# Side-chain replacements in a minibinder against a Clostridium recombinase

The target is a resolvase/invertase-type recombinase catalytic domain-containing protein from Clostridium.

Target sequence: MININGKISIYIRKENKLENLKTGYGRLQWLKYELEDNKETVNIFVDEYKKCSKMIELIKEIKEGSIDNLLIWSIDDIDKDYVAELANVITKYEIPIISFCESSSWINHVINESIKVA

Starting binder sequence: KKKKKLTKKEKEILRTMATNALDMLEKGKKREPNPDNFMRMFKRFVSFADDFGDFDDFDLPFFGFSSSSLSPSEFDKRFEKFMKYVLKKIDAQ

Predicted structure:
């Protein structure tokens, strides 16, 4: 599925307090599976339900040049309060965003609409 | 060949897979879904579930291959039915 060059960061946020992202075919394990054939370093950012501390950390690391590609489960993992900031940062630093659930055209449309708000 | 019986761990795996697949289907109703990932999830789910006799009473005559002859909406409906059936079956145990 994903054939990309450069460092890859995964961002995912629990959808409820009890979600187990790491069991069997949990959402995080599905994302890792899509990268199974990728030889690049993978960094993983996991936020707890309704928390954004790892989103803040992700944005900081993008600004520091520490990642080259962003993989998410769904646009819904990104808190509404951070969508515009993330969209602006990934656009400025030319970080491709790939969604497991949404098509490339859909996710890029959402990103482009979000930078206009900023 | 004799089919396996579900362990507690395998029930948890199937519950997680079915839940994730249903979440992806729900998101796809109002968005443009990533079609390749969805098909891969379906194929893995069916391949995993096919090892167990617990699901033999579901009418699943064409594992994956019937999806190539179905319209996208008919495939999604059939896949959703199977996911919900599996969740109901493992919750009844």
């Amino acid at each position: 599925m994903i054939n990309i060059n450069g460092k890859i960061s995964i961002y995912i946020r629990k959808e409820n307090k009890l979600e187990n992202l790491k069991t069997g075919y949990g959402r995080l394990q599905w994302l890792k599976y899509e990268l199974e054939d990728n030889k690049e370093t993978v960094n993983i950012f996991v936020d707890e339900y309704k928390k954004c501390s790892k989103m803040i950390e992700l944005i900081k690391e993008i600004k520091e040049g520490s990642i080259d590609n962003l993989l998410i489960w769904s646009i819904d993992d990104i808190d509404k309060d951070y969508v515009a900031e993330l969209a602006n940062v990934i656009t400025k630093y030319e970080i491709p965003i790939i969604s497991f659930c949404e098509s490339s055209s859909w996710i890029n449309h959402v990103i482009n609409e979000s930078i206009k708000v900023a | 060949k004799k089919k396996k019986k579900l362990t507690k761990k395998e029930k948890e795996i199937l519950r997680t897979m079915a839940t994730n697949a249903l979440d992806m289907l729900e998101k796809g109703k109002k968005r443009e879904p990533n079609p390749d990932n969805f098909m891969r999830m379906f194929k893995r789910f069916v391949s995993f579930a096919d090892d167990f006799g617990d699901f033999d009473d579901f009418d699943l005559p064409f594992f994956g291959f019937s999806s190539s002859s179905l319209s996208p909406s008919e495939f999604d409906k059939r896949f959703e039915k199977f996911m919900k059936y599996v969740l109901k079956k493992i919750d009844a145990q």

The structures, and the effect of every replacement, are computed predictions rather than measurements.

1. Against the target, Ile13Ala with Arg40Glu makes for a worse predicted binder than the starting design, our incumbent. In the binder's first helix, Ile13 rests on target Tyr25; in its second, Arg40 lies against target Met1 and pairs with target Glu34. The mutant cannot be placed reliably, so lost packing and repulsion between the glutamates are only likely explanations.

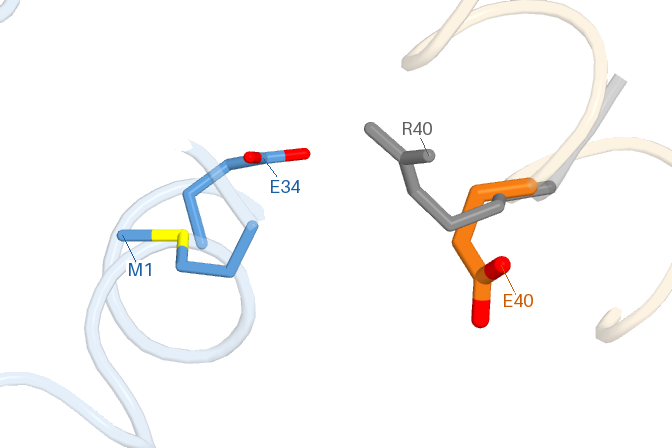
Arg40Glu near target Met1 and Glu34, with the old side chain gray, the new one orange and target residues blue. Only one of the repeated predictions is pictured each time, with dashes for its possible hydrogen bonds; a bond that most other predictions lack is treated as absent in the text.

2. Incorporating Asn34Ile is expected to reduce affinity sharply. This binder loop residue hydrogen-bonds to the backbone of target Ser99 and pairs main chain to main chain with target Cys101. No dependable pose emerges, but isoleucine lacks the polar amide, and its branching may distort the loop.

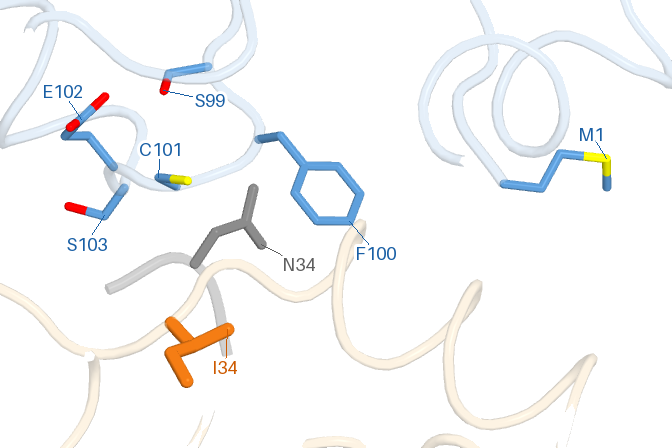
Asn34Ile beside target Met1 and Ser99 through Ser103.

3. With Glu32Val and Asn37Asp, the modelled binder appears to bind much less tightly. Loop residue Glu32 hydrogen-bonds to target Ser103 and Ser105 and leans on target Trp106, while Asn37, in the second helix, bonds to the backbone of target Phe100. Either replacement could upset this polar network, though the mutant's placement is too uncertain to tell.

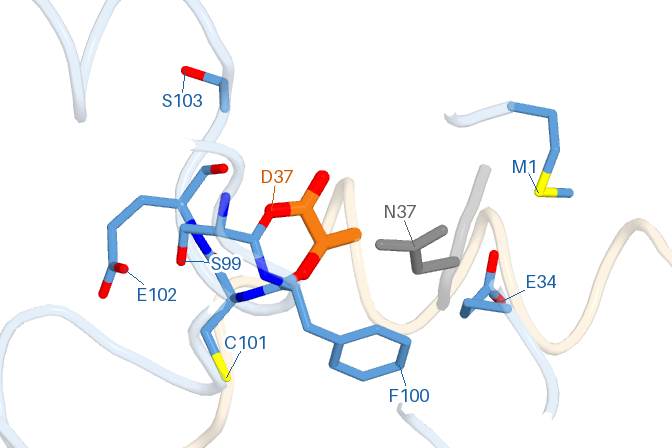
Asn37Asp near target Glu34, Ser99, Phe100 and Cys101.

4. Asn20Val makes for a better predicted binder and becomes the incumbent. Asn20, in the first helix, touches target Trp73 and hydrogen-bonds to the backbone of target Tyr25. Valine gives up the bond, keeps the tryptophan and adds target Arg27, while binder Thr16 settles on target Tyr25. Nonpolar packing seems worth more here than the hydrogen bond.

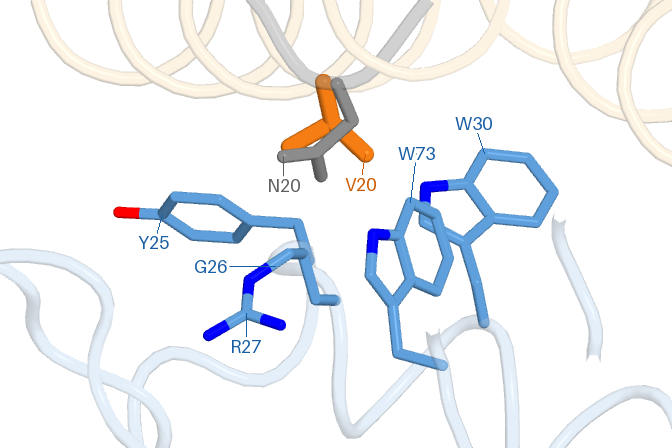
Asn20Val among target Tyr25, Arg27, Trp30 and Trp73.

5. Incorporating Lys9Val and Ile13Trp in the first helix is predicted to reduce affinity. Position 9 loses its glancing contact with target Tyr25, and the tryptophan spans target Tyr25 and Tyr33. Binder Arg31 gains target Ile75, but binder Arg44 loses a salt bridge to target Glu36. The larger ring may shift the fit, although its effect is not isolated.

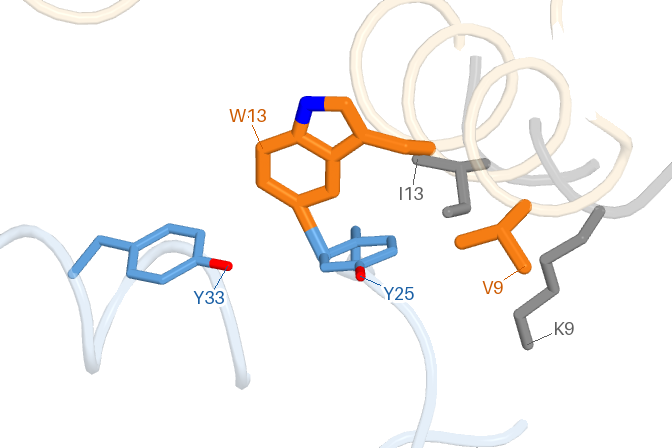
Ile13Trp and Lys9Val with target Tyr25 and Tyr33.

6. With Lys27Met and Pro33Asp, the binder is predicted to hold the target far less tightly. Lys27, in the first helix, forms salt bridges with target Glu15 and Asp76; loop residue Pro33 only grazes target Cys101 through Ser103. There is no trustworthy pose, but removing a positive charge and adding a negative one plausibly suits this acidic patch poorly.

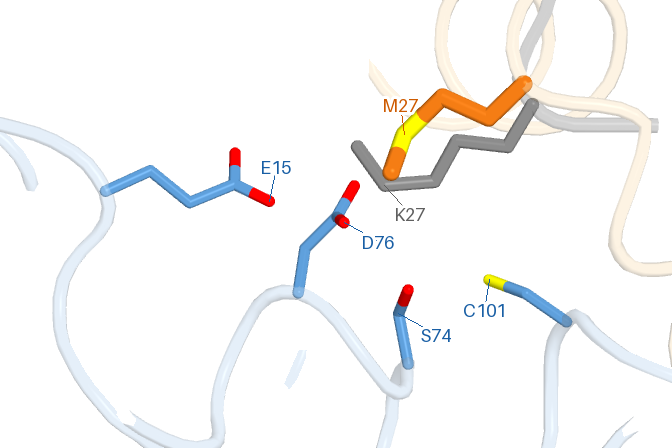
Lys27Met, laid onto the earlier design's pose, with target Glu15, Ser74, Asp76 and Cys101.

7. Against the target, Thr16Glu with Asp23Asn makes for a better computed binder, and both first-helix replacements carry forward. Glu16 keeps the contact with target Tyr25 and adds a hydrogen bond to target Thr23. Asp23 sits near the like charge of target Glu15, whereas neutral Asn23 hydrogen-bonds to it and to target Trp73. New bonds and relieved repulsion could both contribute.

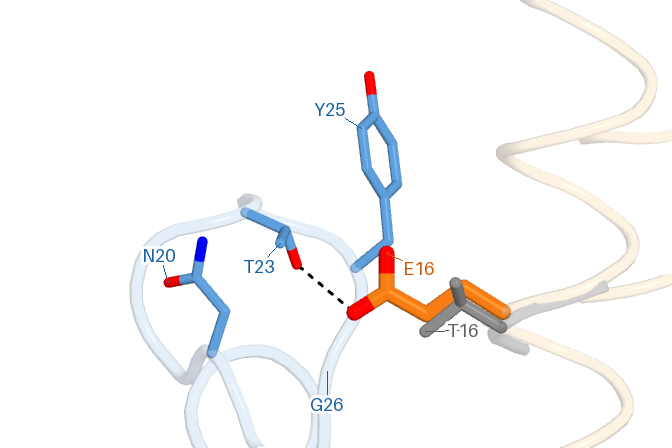
Thr16Glu with target Thr23, Tyr25 and Gly26.

8. Incorporating Met24Gln is expected to reduce affinity greatly. From the first helix, Met24 nestles against target Trp73, Phe100 and Cys101; glutamine retains only the cysteine. Binder Phe38 also leaves target Cys101, and binder Met41 leaves target Trp73. A polar amide is probably a poor match for this hydrophobic cluster.

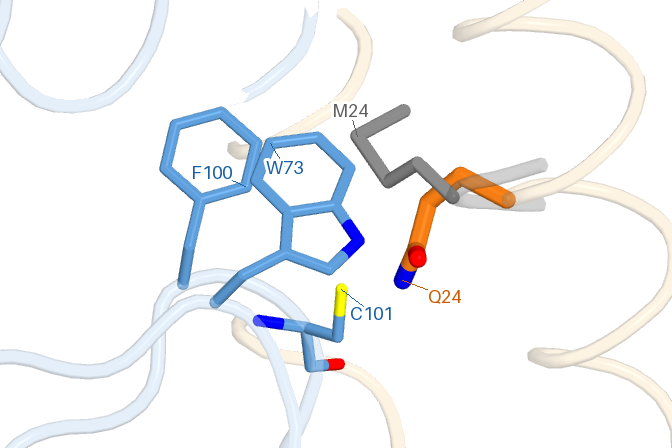
Met24Gln with target Trp73, Phe100 and Cys101.

9. With Phe48Trp, the modelled binder appears to bind far less tightly. Phe48, in the second helix, touches target Tyr33. Tryptophan keeps that contact and reaches target Trp30, while binder Phe38 loses target Cys101. The extra bulk may displace the helix, but the contacts hardly explain so large a drop.

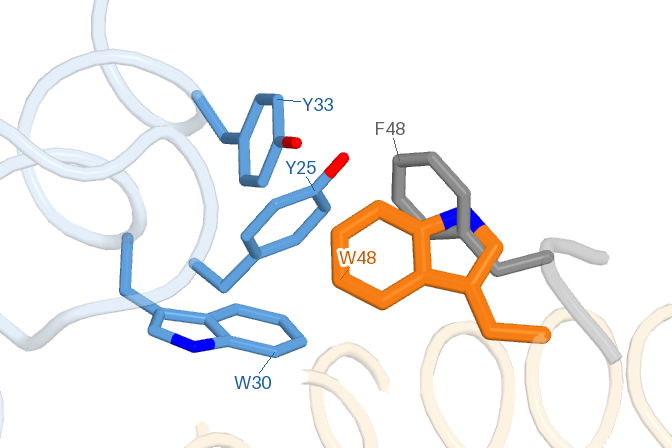
Phe48Trp with target Tyr25, Trp30 and Tyr33.

10. Asn37Ala with Met41Ser makes for a better predicted binder, the new incumbent. Ala37 stays on target Phe100 without the hydrogen bond; Ser41 keeps target Trp30 but releases target Trp73 and Phe100. Elsewhere in the binder, Ala21 meets target Trp30, Lys30 pairs with target Asp76, and Asn34 bonds to the backbone of target Phe100, although Arg44 loses target Trp30 and Glu36. A slimmer second helix may let its neighbours seat better.

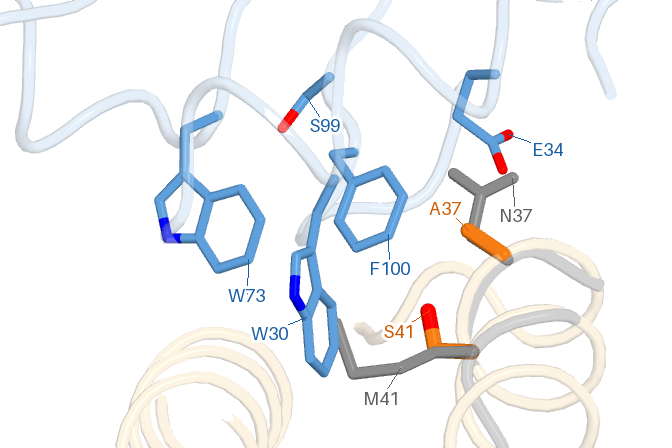
Met41Ser and Asn37Ala with target Trp30, Trp73 and Phe100.

11. Incorporating Met24Gln and Phe48Lys is predicted to cut affinity steeply. Gln24 again loses target Trp73 and Phe100, and position 48 trades its current packing on target Tyr25 for a salt bridge to target Glu36. Binder Lys30, Arg31 and Asn34 also shed contacts, suggesting that the disturbance reaches the loop.

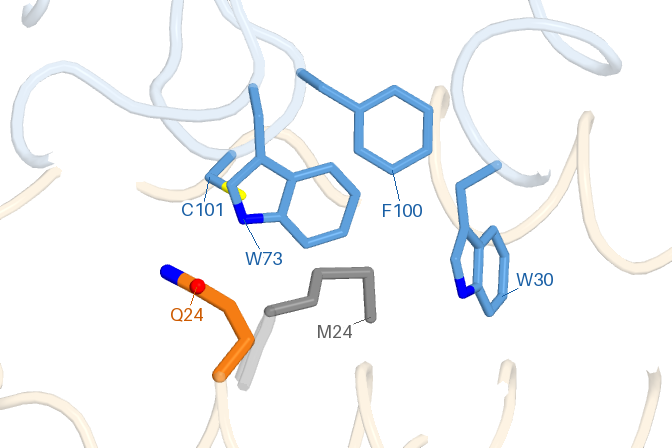
Met24Gln with target Trp30, Trp73, Phe100 and Cys101.

12. With Pro35Val and Phe45Val, the binder appears to bind less tightly in the prediction. Neither original second-helix residue contacts the target consistently, and in the mutant both Val45 and Met24 gain contact with target Trp30. That does not explain the loss; altered packing within the binder might.

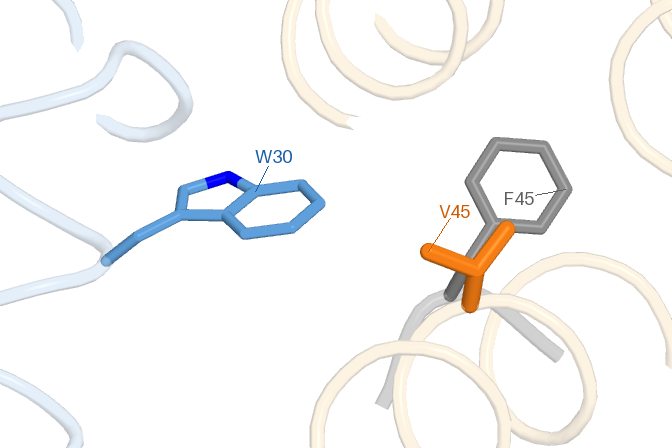
Phe45Val with target Trp30.

13. Against the target, Thr19Asn with Ser68Asp makes for an essentially unchanged predicted binder, so the incumbent stays. These positions, in the first helix and a loop respectively, make no lasting target contact before or after.

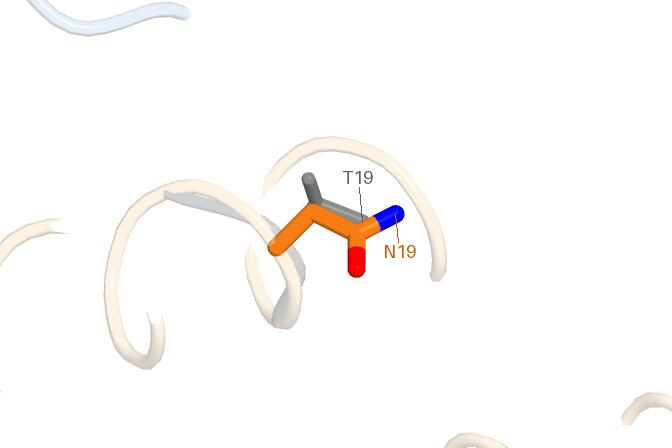
Thr19Asn, with no target residue close enough to draw.

14. Incorporating Met24Gln and Ser47Ala is expected to reduce affinity. Position 47, in the second helix, stays off the target. Gln24 now keeps methionine's partners, but binder Ala21, Asn34 and Phe38 lose their respective contacts with target Trp30, Phe100 and Cys101, suggesting a looser fit nearby.

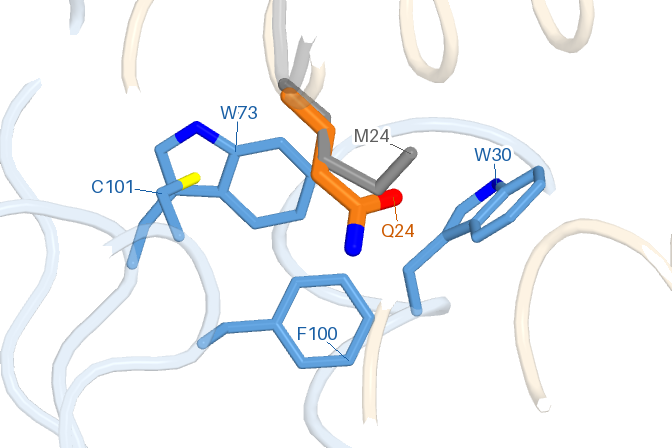
Met24Gln among target Trp30, Trp73, Phe100 and Cys101.

15. With Met24Gln and Tyr85Asp, the modelled binder appears to bind less tightly. Position 85, in the third helix, has no stable target contact either way. Gln24 keeps its partners, but the same Ala21, Asn34 and Phe38 contacts vanish, and binder Arg44's return to target Trp30 and Glu36 apparently cannot compensate.

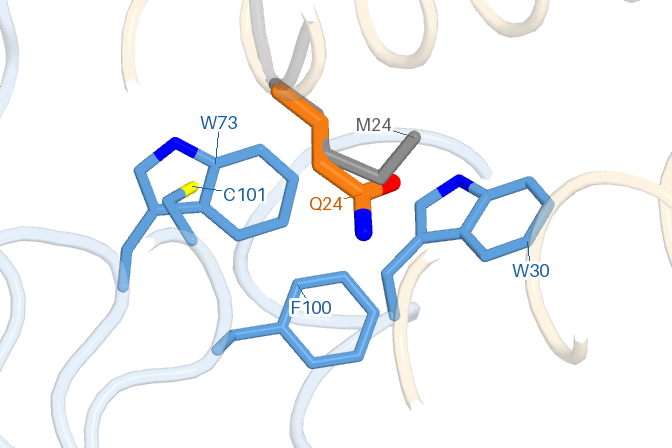
Met24Gln beside target Trp30, Trp73, Phe100 and Cys101.

16. Met24Gln with Asp54Val makes for a worse predicted binder. Loop position 54 engages the target in neither form. Gln24 still meets target Trp73, Phe100 and Cys101, yet binder Phe38 slips off that cysteine. Glutamine is the likelier cause, though this pair cannot establish it.

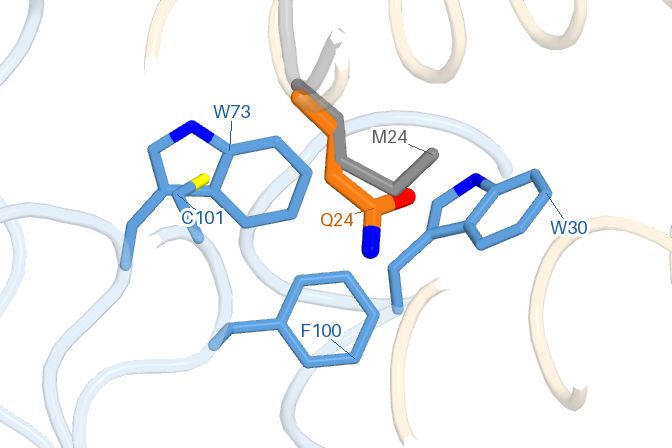
Met24Gln near target Trp30, Trp73, Phe100 and Cys101.

17. Incorporating Phe65Lys is not expected to alter affinity appreciably, and the incumbent stays. Neither side chain at this binder loop position holds a target contact, which probably explains the tolerance.

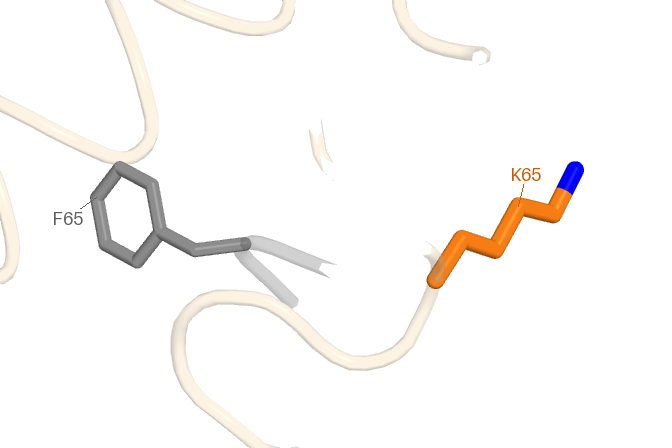
Phe65Lys, with the old binder laid onto the new pose and no target residue close enough to draw.

18. With Met24Gln alone, the binder is predicted to bind less tightly. Glutamine touches target Trp73, Phe100 and Cys101 as methionine does, but binder Ala21, Asn34 and Phe38 lose the same contacts as in mutant 14. This replacement is thus enough to weaken the prediction, presumably because an amide is costly to bury among aromatic rings even when it fits.

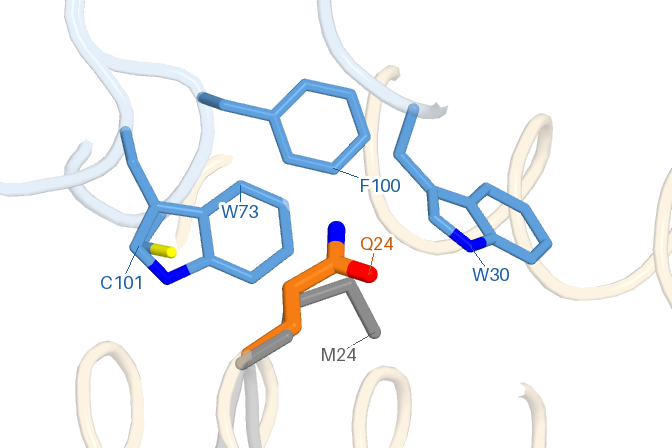
Met24Gln alongside target Trp30, Trp73, Phe100 and Cys101.

The best design is mutant 10, carrying Thr16Glu, Asn20Val, Asp23Asn, Asn37Ala and Met41Ser. It is predicted to bind far better than the starting design, through a confidently modelled interface.

Final binder sequence: KKKKKLTKKEKEILREMATVALNMLEKGKKREPNPDAFMRSFKRFVSFADDFGDFDDFDLPFFGFSSSSLSPSEFDKRFEKFMKYVLKKIDAQ

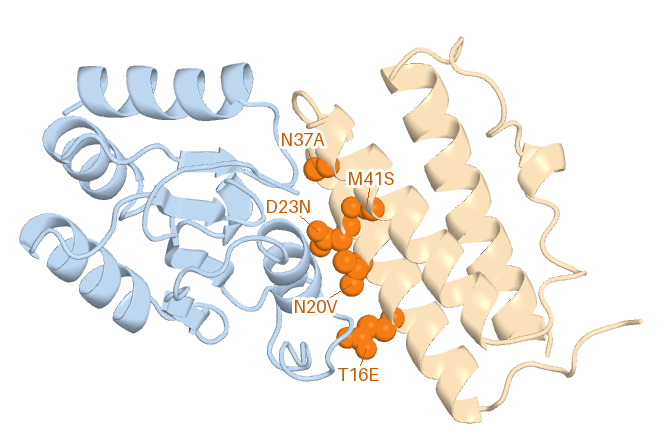
The whole final complex, with the target pale blue, the binder pale orange and side chains that differ from the start as orange spheres.

For this target, the predictions favor a nonpolar face on the binder's first helix, with Ile13, Met17, Val20, Ala21 and Met24 covering target Tyr25, Trp30, Trp73 and Phe100. Single replacements support valine over asparagine at 20 and methionine over glutamine at 24. Beside that face, they favor the hydrogen-bonding pair Glu16 and neutral Asn23, while positive Lys27, Lys30 and Arg31 meet the acidic patch of target Glu15, Asp76 and Glu102. The binder loop does best with polar Glu32 and Asn34 bonding along target Ser99 through Ser105, and the second helix with small residues at 37 and 41, a benefit seen only jointly.

The clearest things to avoid in the binder are glutamine at 24, isoleucine at 34 and tryptophan at 48. Paired replacements also caution against resizing Ile13 or losing the positive charge at 27 or 40.